# Shaping a minibinder against a thioredoxin family protein

The target is a thioredoxin family protein from a Chloroflexota bacterium.

Target sequence: MEQHMIELQILSTPDCPPCEIAMRIAQKLQGEFPDLSIEKIDMIEHPEVSVQYRIFSAPGVVINGKLEFVGAPKEKQLREKLRQIVTSAGA

Starting binder: SKEEYEKLRKEALEIAKETIKEKKKEGYKLSKRKIRLPSKGKTYIFRLKNGKSKDDDDTIEIILIPNENGEIDEEEIEDLLEEIIFNQ

Predicted structure:
Amino acid sequence: MEQHMIELQILSTPDCPPCEIAMRIAQKLQGEFPDLSIEKIDMIEHPEVSVQYRIFSAPGVVINGKLEFVGAPKEKQLREKLRQIVTSAGA
Amino acid sequence: SKEEYEKLRKEALEIAKETIKEKKKEGYKLSKRKIRLPSKGKTYIFRLKNGKSKDDDDTIEIILIPNENGEIDEEEIEDLLEEIIFNQ
């Protein structure tokens, strides 16, 4: 079975509780999606990311280069999105 | 280019105002203001908290990104605050 890597980026700020919630939810789902890679990007130190994705709010959840969530997703919402991505990749 | 960056930054600001409008309809209100001084210039952060939720972490942060010169336009601050506090 061939699977594509899922690159998830959490656009965040310092001292951002909902950003940490989004991070924890994504990390929990790594157990269900072993090809899930998670990166946290500080929007304050990297303002070009906010411009690139046209988002001035945190958290933002970018998956494979596409902004998928504005605000912290619920675990169910993120799981369903990840399942859709795996299914679309033909795994 | 510098001109393309400013164009996209202003588009992001308008999208942020739309996000604020939607979150206000959901019951979010301003709960905290933060100022950060990163290497890229001064940044304002406005935390909106869902007043209809008992979850203290049901928040979203709105960030005002400085222009290429590291400056924040005071009019943009006022526009965001007006959107956050007042009905447009």

All structures and outcomes here are computed predictions, and no binding has been measured.

## The first helix and the loop by target I44

The first mutant pairs E11K with I15L in the binder's first helix, where E11 forms a salt bridge with target R54 and I15 rests against the same arginine. Predicted binding is weaker. No reliable pose emerges, and although lysine may repel the arginine, the two mutations cannot be judged separately.

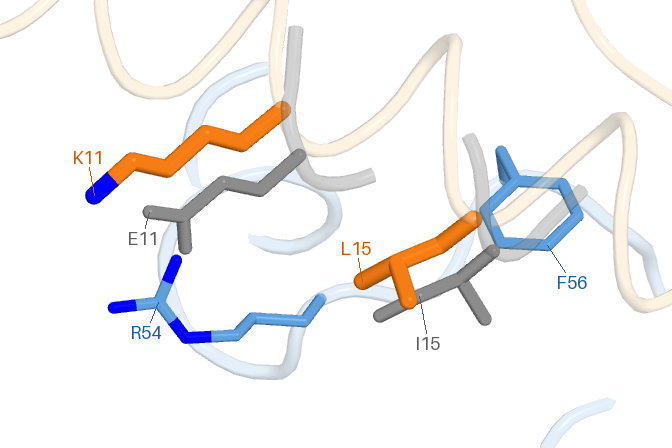
E11K and I15L by target R54 and F56, with old side chains gray, new ones orange and target residues blue. Here and below, any dashes link polar atoms that lie close in one sampled model; the discussion ignores those that don't recur across predictions.

P38E and S39M alter a binder loop whose proline touches target I44 and whose serine hydrogen-bonds to target E45. Predicted binding is far weaker, with no dependable placement of the binder. Losing both the proline's stiffness and the hydrogen bond may unsettle the loop.

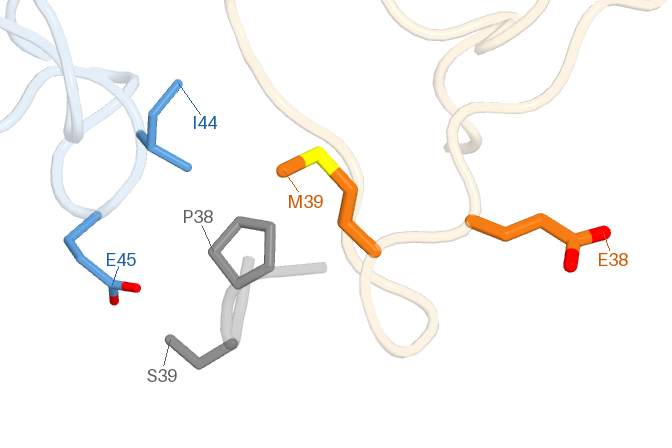
P38E and S39M, laid onto the earlier pose, by target I44 and E45.

L48F enlarges a residue of the binder's second strand that has no lasting target contact. The result is weaker predicted binding and an uncertain pose. The ring may fit the binder's own fold poorly.

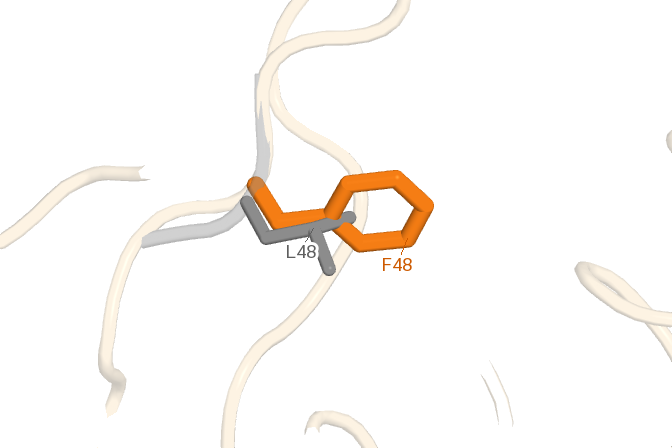
L48F, with no target residue close enough to draw.

Binder L13 lies against target F56, and L13I moves its branch nearer the backbone. Predicted binding is about the same, so the starting design remains the incumbent. The isoleucine loses steady contact, as do binder Y5 and R9, but binder I15 reaches F56 and perhaps compensates.

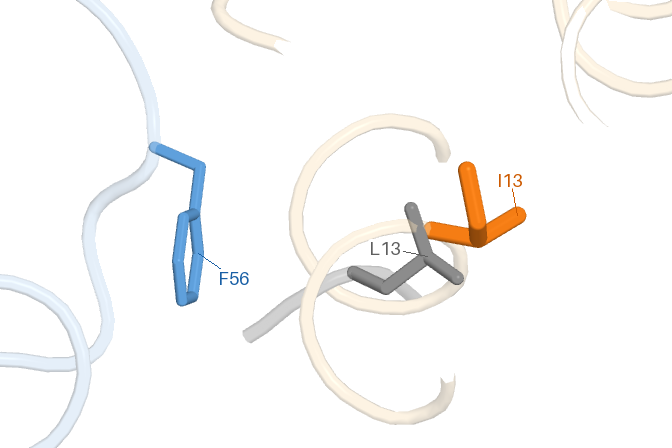
L13I beside target F56.

I15V shortens the binder residue leaning on target R54, while A16S adds a hydroxyl to one that grazes target F56. Predicted binding is stronger, and this mutant becomes the incumbent. V15 touches both R54 and F56, whereas S16 stays marginal. Binder Y5 and R9 disengage, but binder K23 and I60 now meet target V70, the lysine hydrogen-bonding to its backbone. This redistribution may explain the gain.

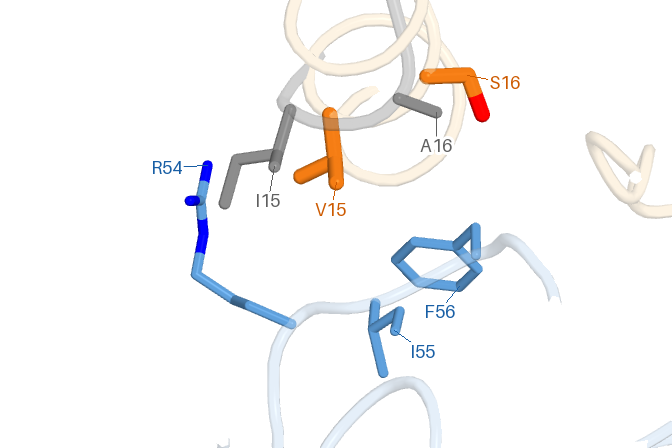
I15V and A16S by target R54, I55 and F56.

## The outlying loops

E68K reverses a charge in a binder loop with no steady hold on the target. Predicted binding weakens. K68 makes no lasting contact either, and binder K23 stops packing against target V70, suggesting an indirect effect.

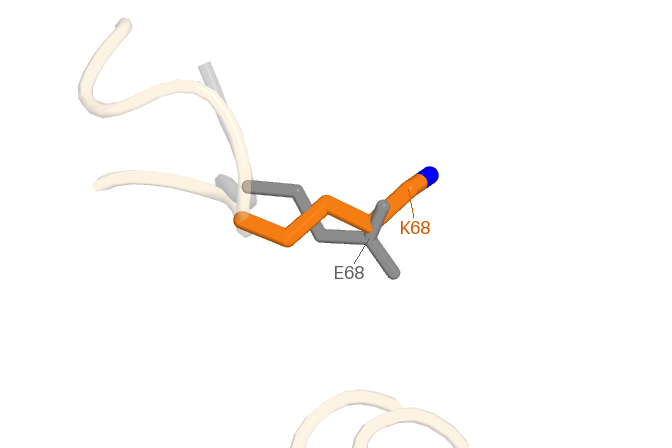
E68K, with the old binder laid onto the new pose.

R36K keeps the positive charge at another binder loop position without steady contact. Predicted binding is essentially unchanged, and R36 stays. The lysine likewise finds no partner.

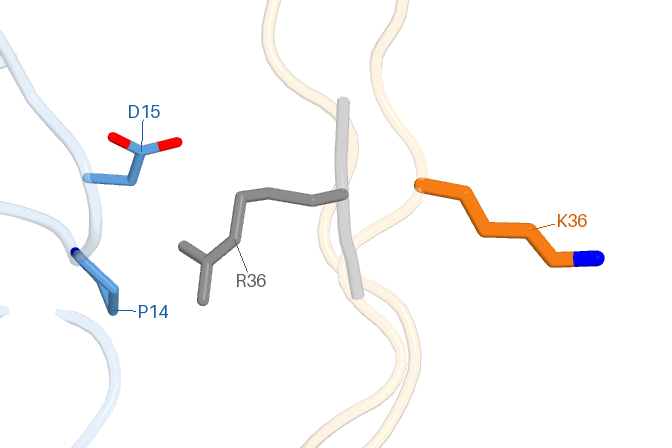
R36K near target P14 and D15.

## The third strand and its surroundings

K23N and E61M come together. Binder K23 holds target V70, while E61, in the binder's third strand, hydrogen-bonds to target T13, touches C16 and pairs backbones with A58. This mutant has far weaker predicted binding and no trustworthy pose. Asparagine may be too short to reach V70, and methionine cannot replace the glutamate's hydrogen bond.

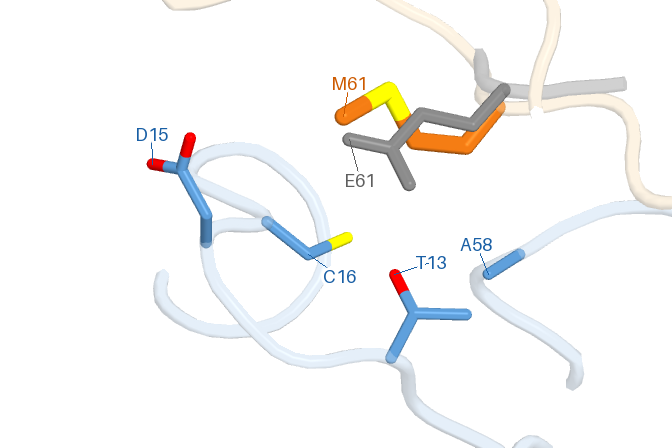
E61M among target T13, D15, C16 and A58.

E11L replaces the binder's salt-bridge partner for target R54, and I60L reshapes a side chain lying on target S57 and V70. Predicted binding strengthens, and both mutations are carried forward. L11 settles against target V51 and F56, while L60 keeps the same neighbors. Covering this nonpolar patch may be worth more than an exposed ion pair, though either mutation could be responsible.

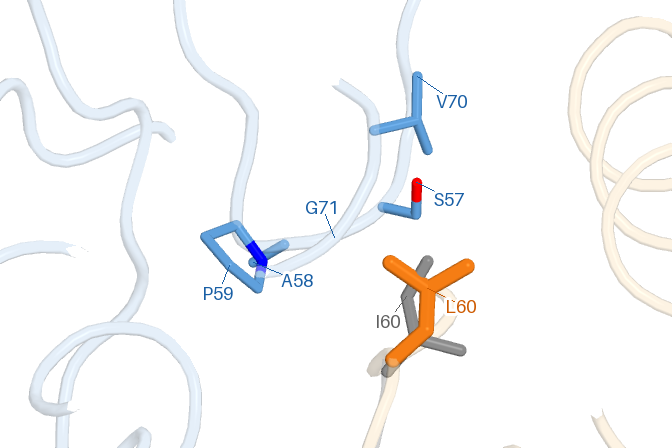
I60L by target S57, A58, P59, V70 and G71.

L48F is tried on the new incumbent, where binder L48 still lacks steady contact. Again predicted binding is weaker. F48 finds no target partner, binder V15 gains target I55, and binder I65 leaves target F56, consistent with a shift transmitted through the fold.

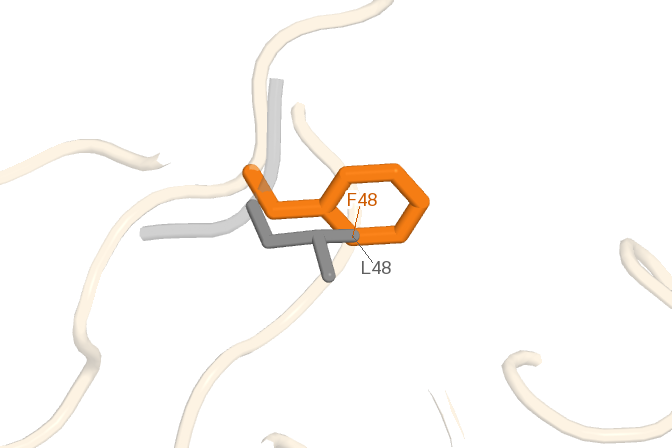
L48F, with no target residue within drawing range.

Another mutant combines L48F with D58M, at a binder loop residue that brushes target I21. Predicted binding falls below the incumbent's. M58 reaches target G71 and binder T59 meets target P18, but binder D57 loses target P17 and binder I65 loses target F56. The gains apparently fail to offset the costs.

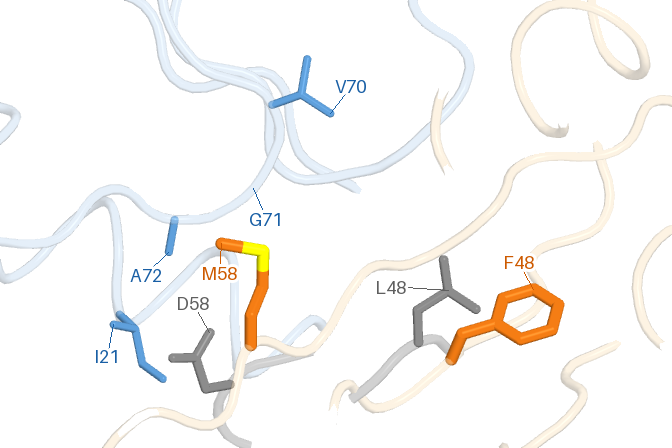
D58M and L48F, with target I21, V70, G71 and A72.

D58M next accompanies L60I, which restores the binder's isoleucine against target S57 and V70. The pair weakens predicted binding. M58 only skims target A72 and K74, although I60 adds target G71, binder E14 bridges to target R54 and binder V15 touches target I55. Binder D57 again leaves target P17, which may matter more than these additions.

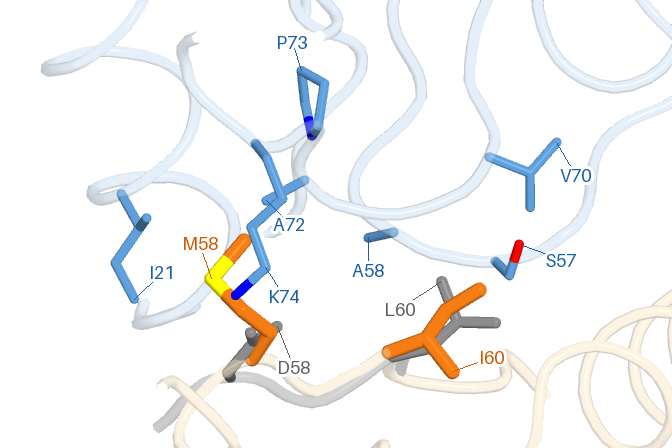
L60I and D58M, with target residues including I21, S57, V70, A72 and K74.

L8I changes a binder helix residue now resting on target F56, and I62K puts a charge at a strand position in slight contact with target F56 and S57. Predicted binding is far weaker. I8 shifts to target V51, while K62 touches S57 and hydrogen-bonds to the F56 backbone. Uncovering the ring or partly burying a charge could outweigh that bond.

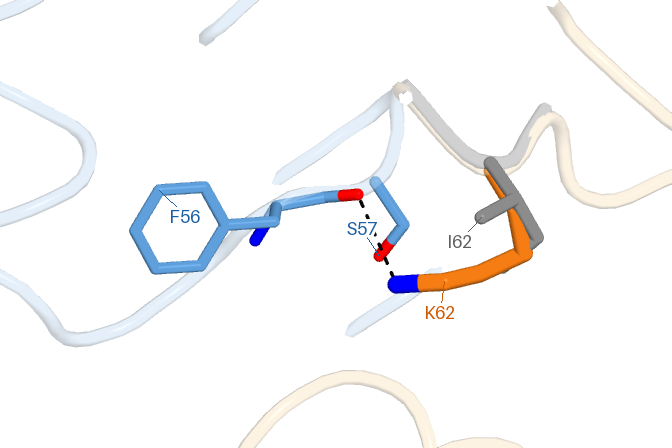
I62K beside target F56 and S57.

## Around target V70 and C16

K23I replaces the binder lysine bonded to target V70, and Y44N changes a loop residue with no steady contact. Weaker predicted binding follows. Neither new residue engages the target. Isoleucine has no side-chain donor for the V70 backbone, a plausible cause, though Y44N may contribute.

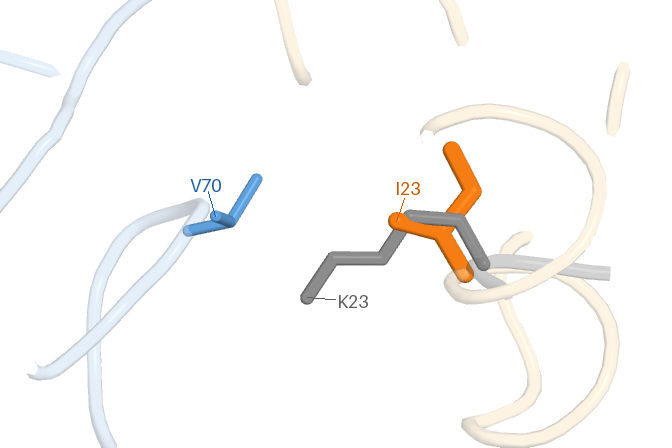
K23I beside target V70.

E61M returns with I65F. Binder E61 now touches target C16 and P18 and pairs backbones with A58, while binder I65 rests on target F56. Predicted binding hardly moves, and the incumbent stands. M61 keeps the backbone bond and lies against P18 and A58, and F65 stays on F56. This tolerance casts suspicion on K23N in the earlier pairing, although E61 then also bonded to target T13.

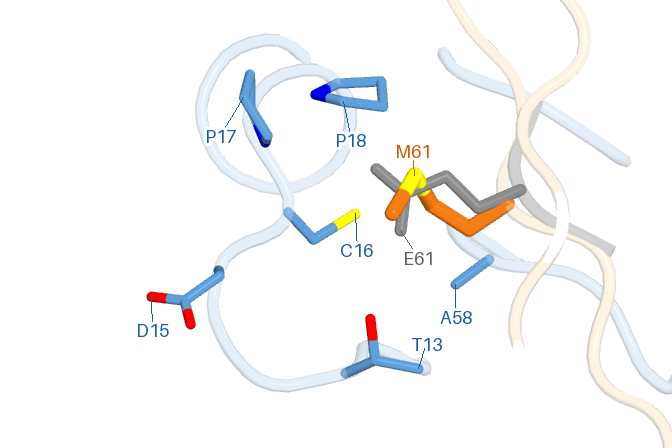
E61M among target residues including C16, P18 and A58.

N50S shortens a residue of the binder's second strand that just reaches target K74. Predicted binding is weaker. S50 has no steady contact, and binder V15 gains target I55 while binder D57 loses target P17, perhaps because the nearby loop shifts.

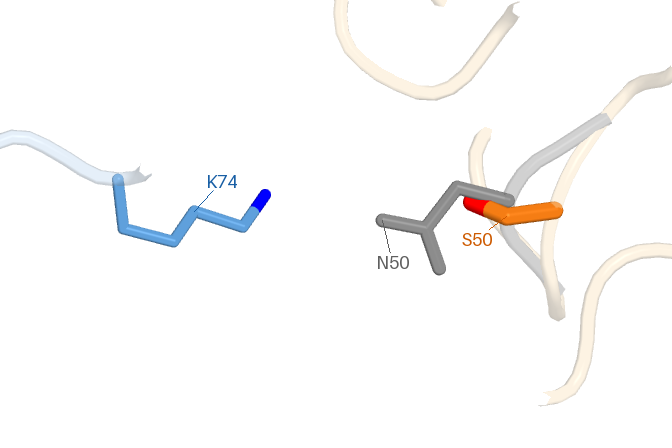
N50S near target K74.

Y44H alters a binder position without steady contact, and E61Y places a ring at the one touching target C16, P18 and A58. Together they weaken predicted binding. H44 stays unengaged, while Y61 contacts all three residues and keeps the backbone bond. Binder V15 gains target I55, and binder D57 trades target P17 for I21, possibly displaced by the tyrosine's bulk.

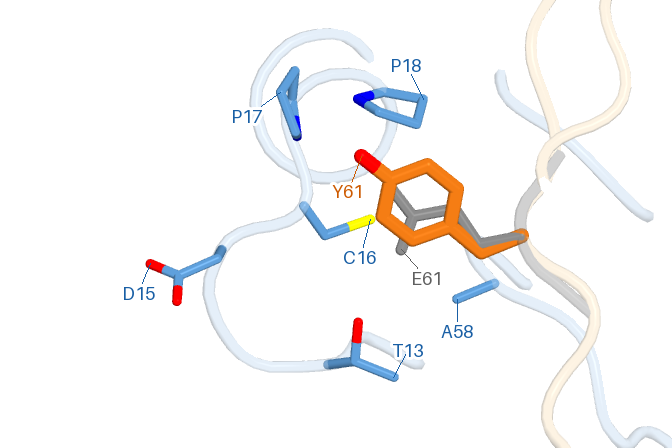
E61Y among target residues including C16, P17, P18 and A58.

L37R puts a charged side chain at a binder loop position with no lasting target contact. Predicted binding is stronger, and the mutation is kept. R37 has no steady partner either, so the contacts do not explain the gain.

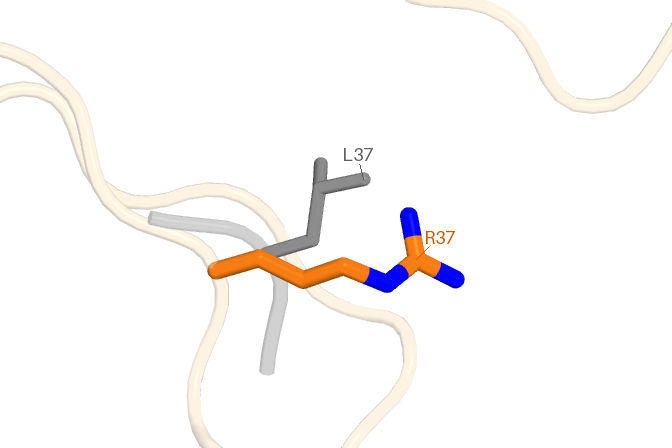
L37R, with no target residue near enough to show.

## The interface as a whole

The best design carries E11L, I15V, A16S, L37R and I60L. Its interface is confidently modelled, and its predicted binding is far stronger than the starting design's.

Final binder: SKEEYEKLRKLALEVSKETIKEKKKEGYKLSKRKIRRPSKGKTYIFRLKNGKSKDDDDTLEIILIPNENGEIDEEEIEDLLEEIIFNQ

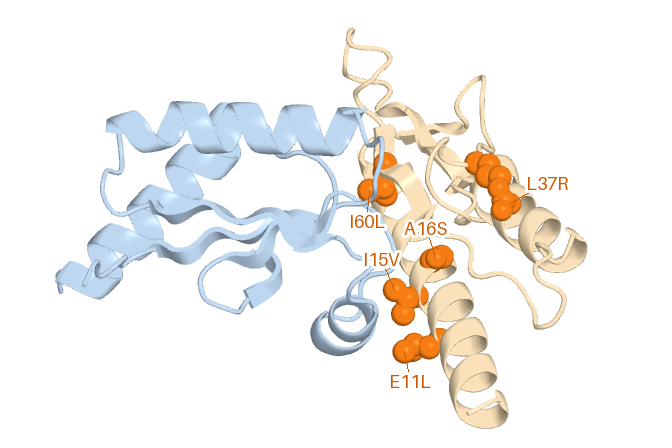
The final complex, with the target pale blue, the binder pale orange and changed side chains as orange spheres.

The predictions favor nonpolar side chains around target F56, supplied by binder L8, L11, A12, V15, I63 and I65, with binder E14 and E18 pairing with target R54 alongside. They also favor a strand whose positions 61 and 63 bond to the backbone of target A58 and F56, where glutamate at 61 appears replaceable by methionine. Target V70 is served by a long hydrogen-bond donor at binder position 23 and an aliphatic residue at 60. Arginine is preferred to leucine at binder position 37, for unclear reasons.

The predictions disfavor phenylalanine at binder position 48 and serine at 50, and several mutants with weaker predicted binding separate binder D57 from target P17. On the less certain evidence of paired mutations, they also argue against replacing binder K23, altering P38 and S39 together, or placing lysine at 11 or 62.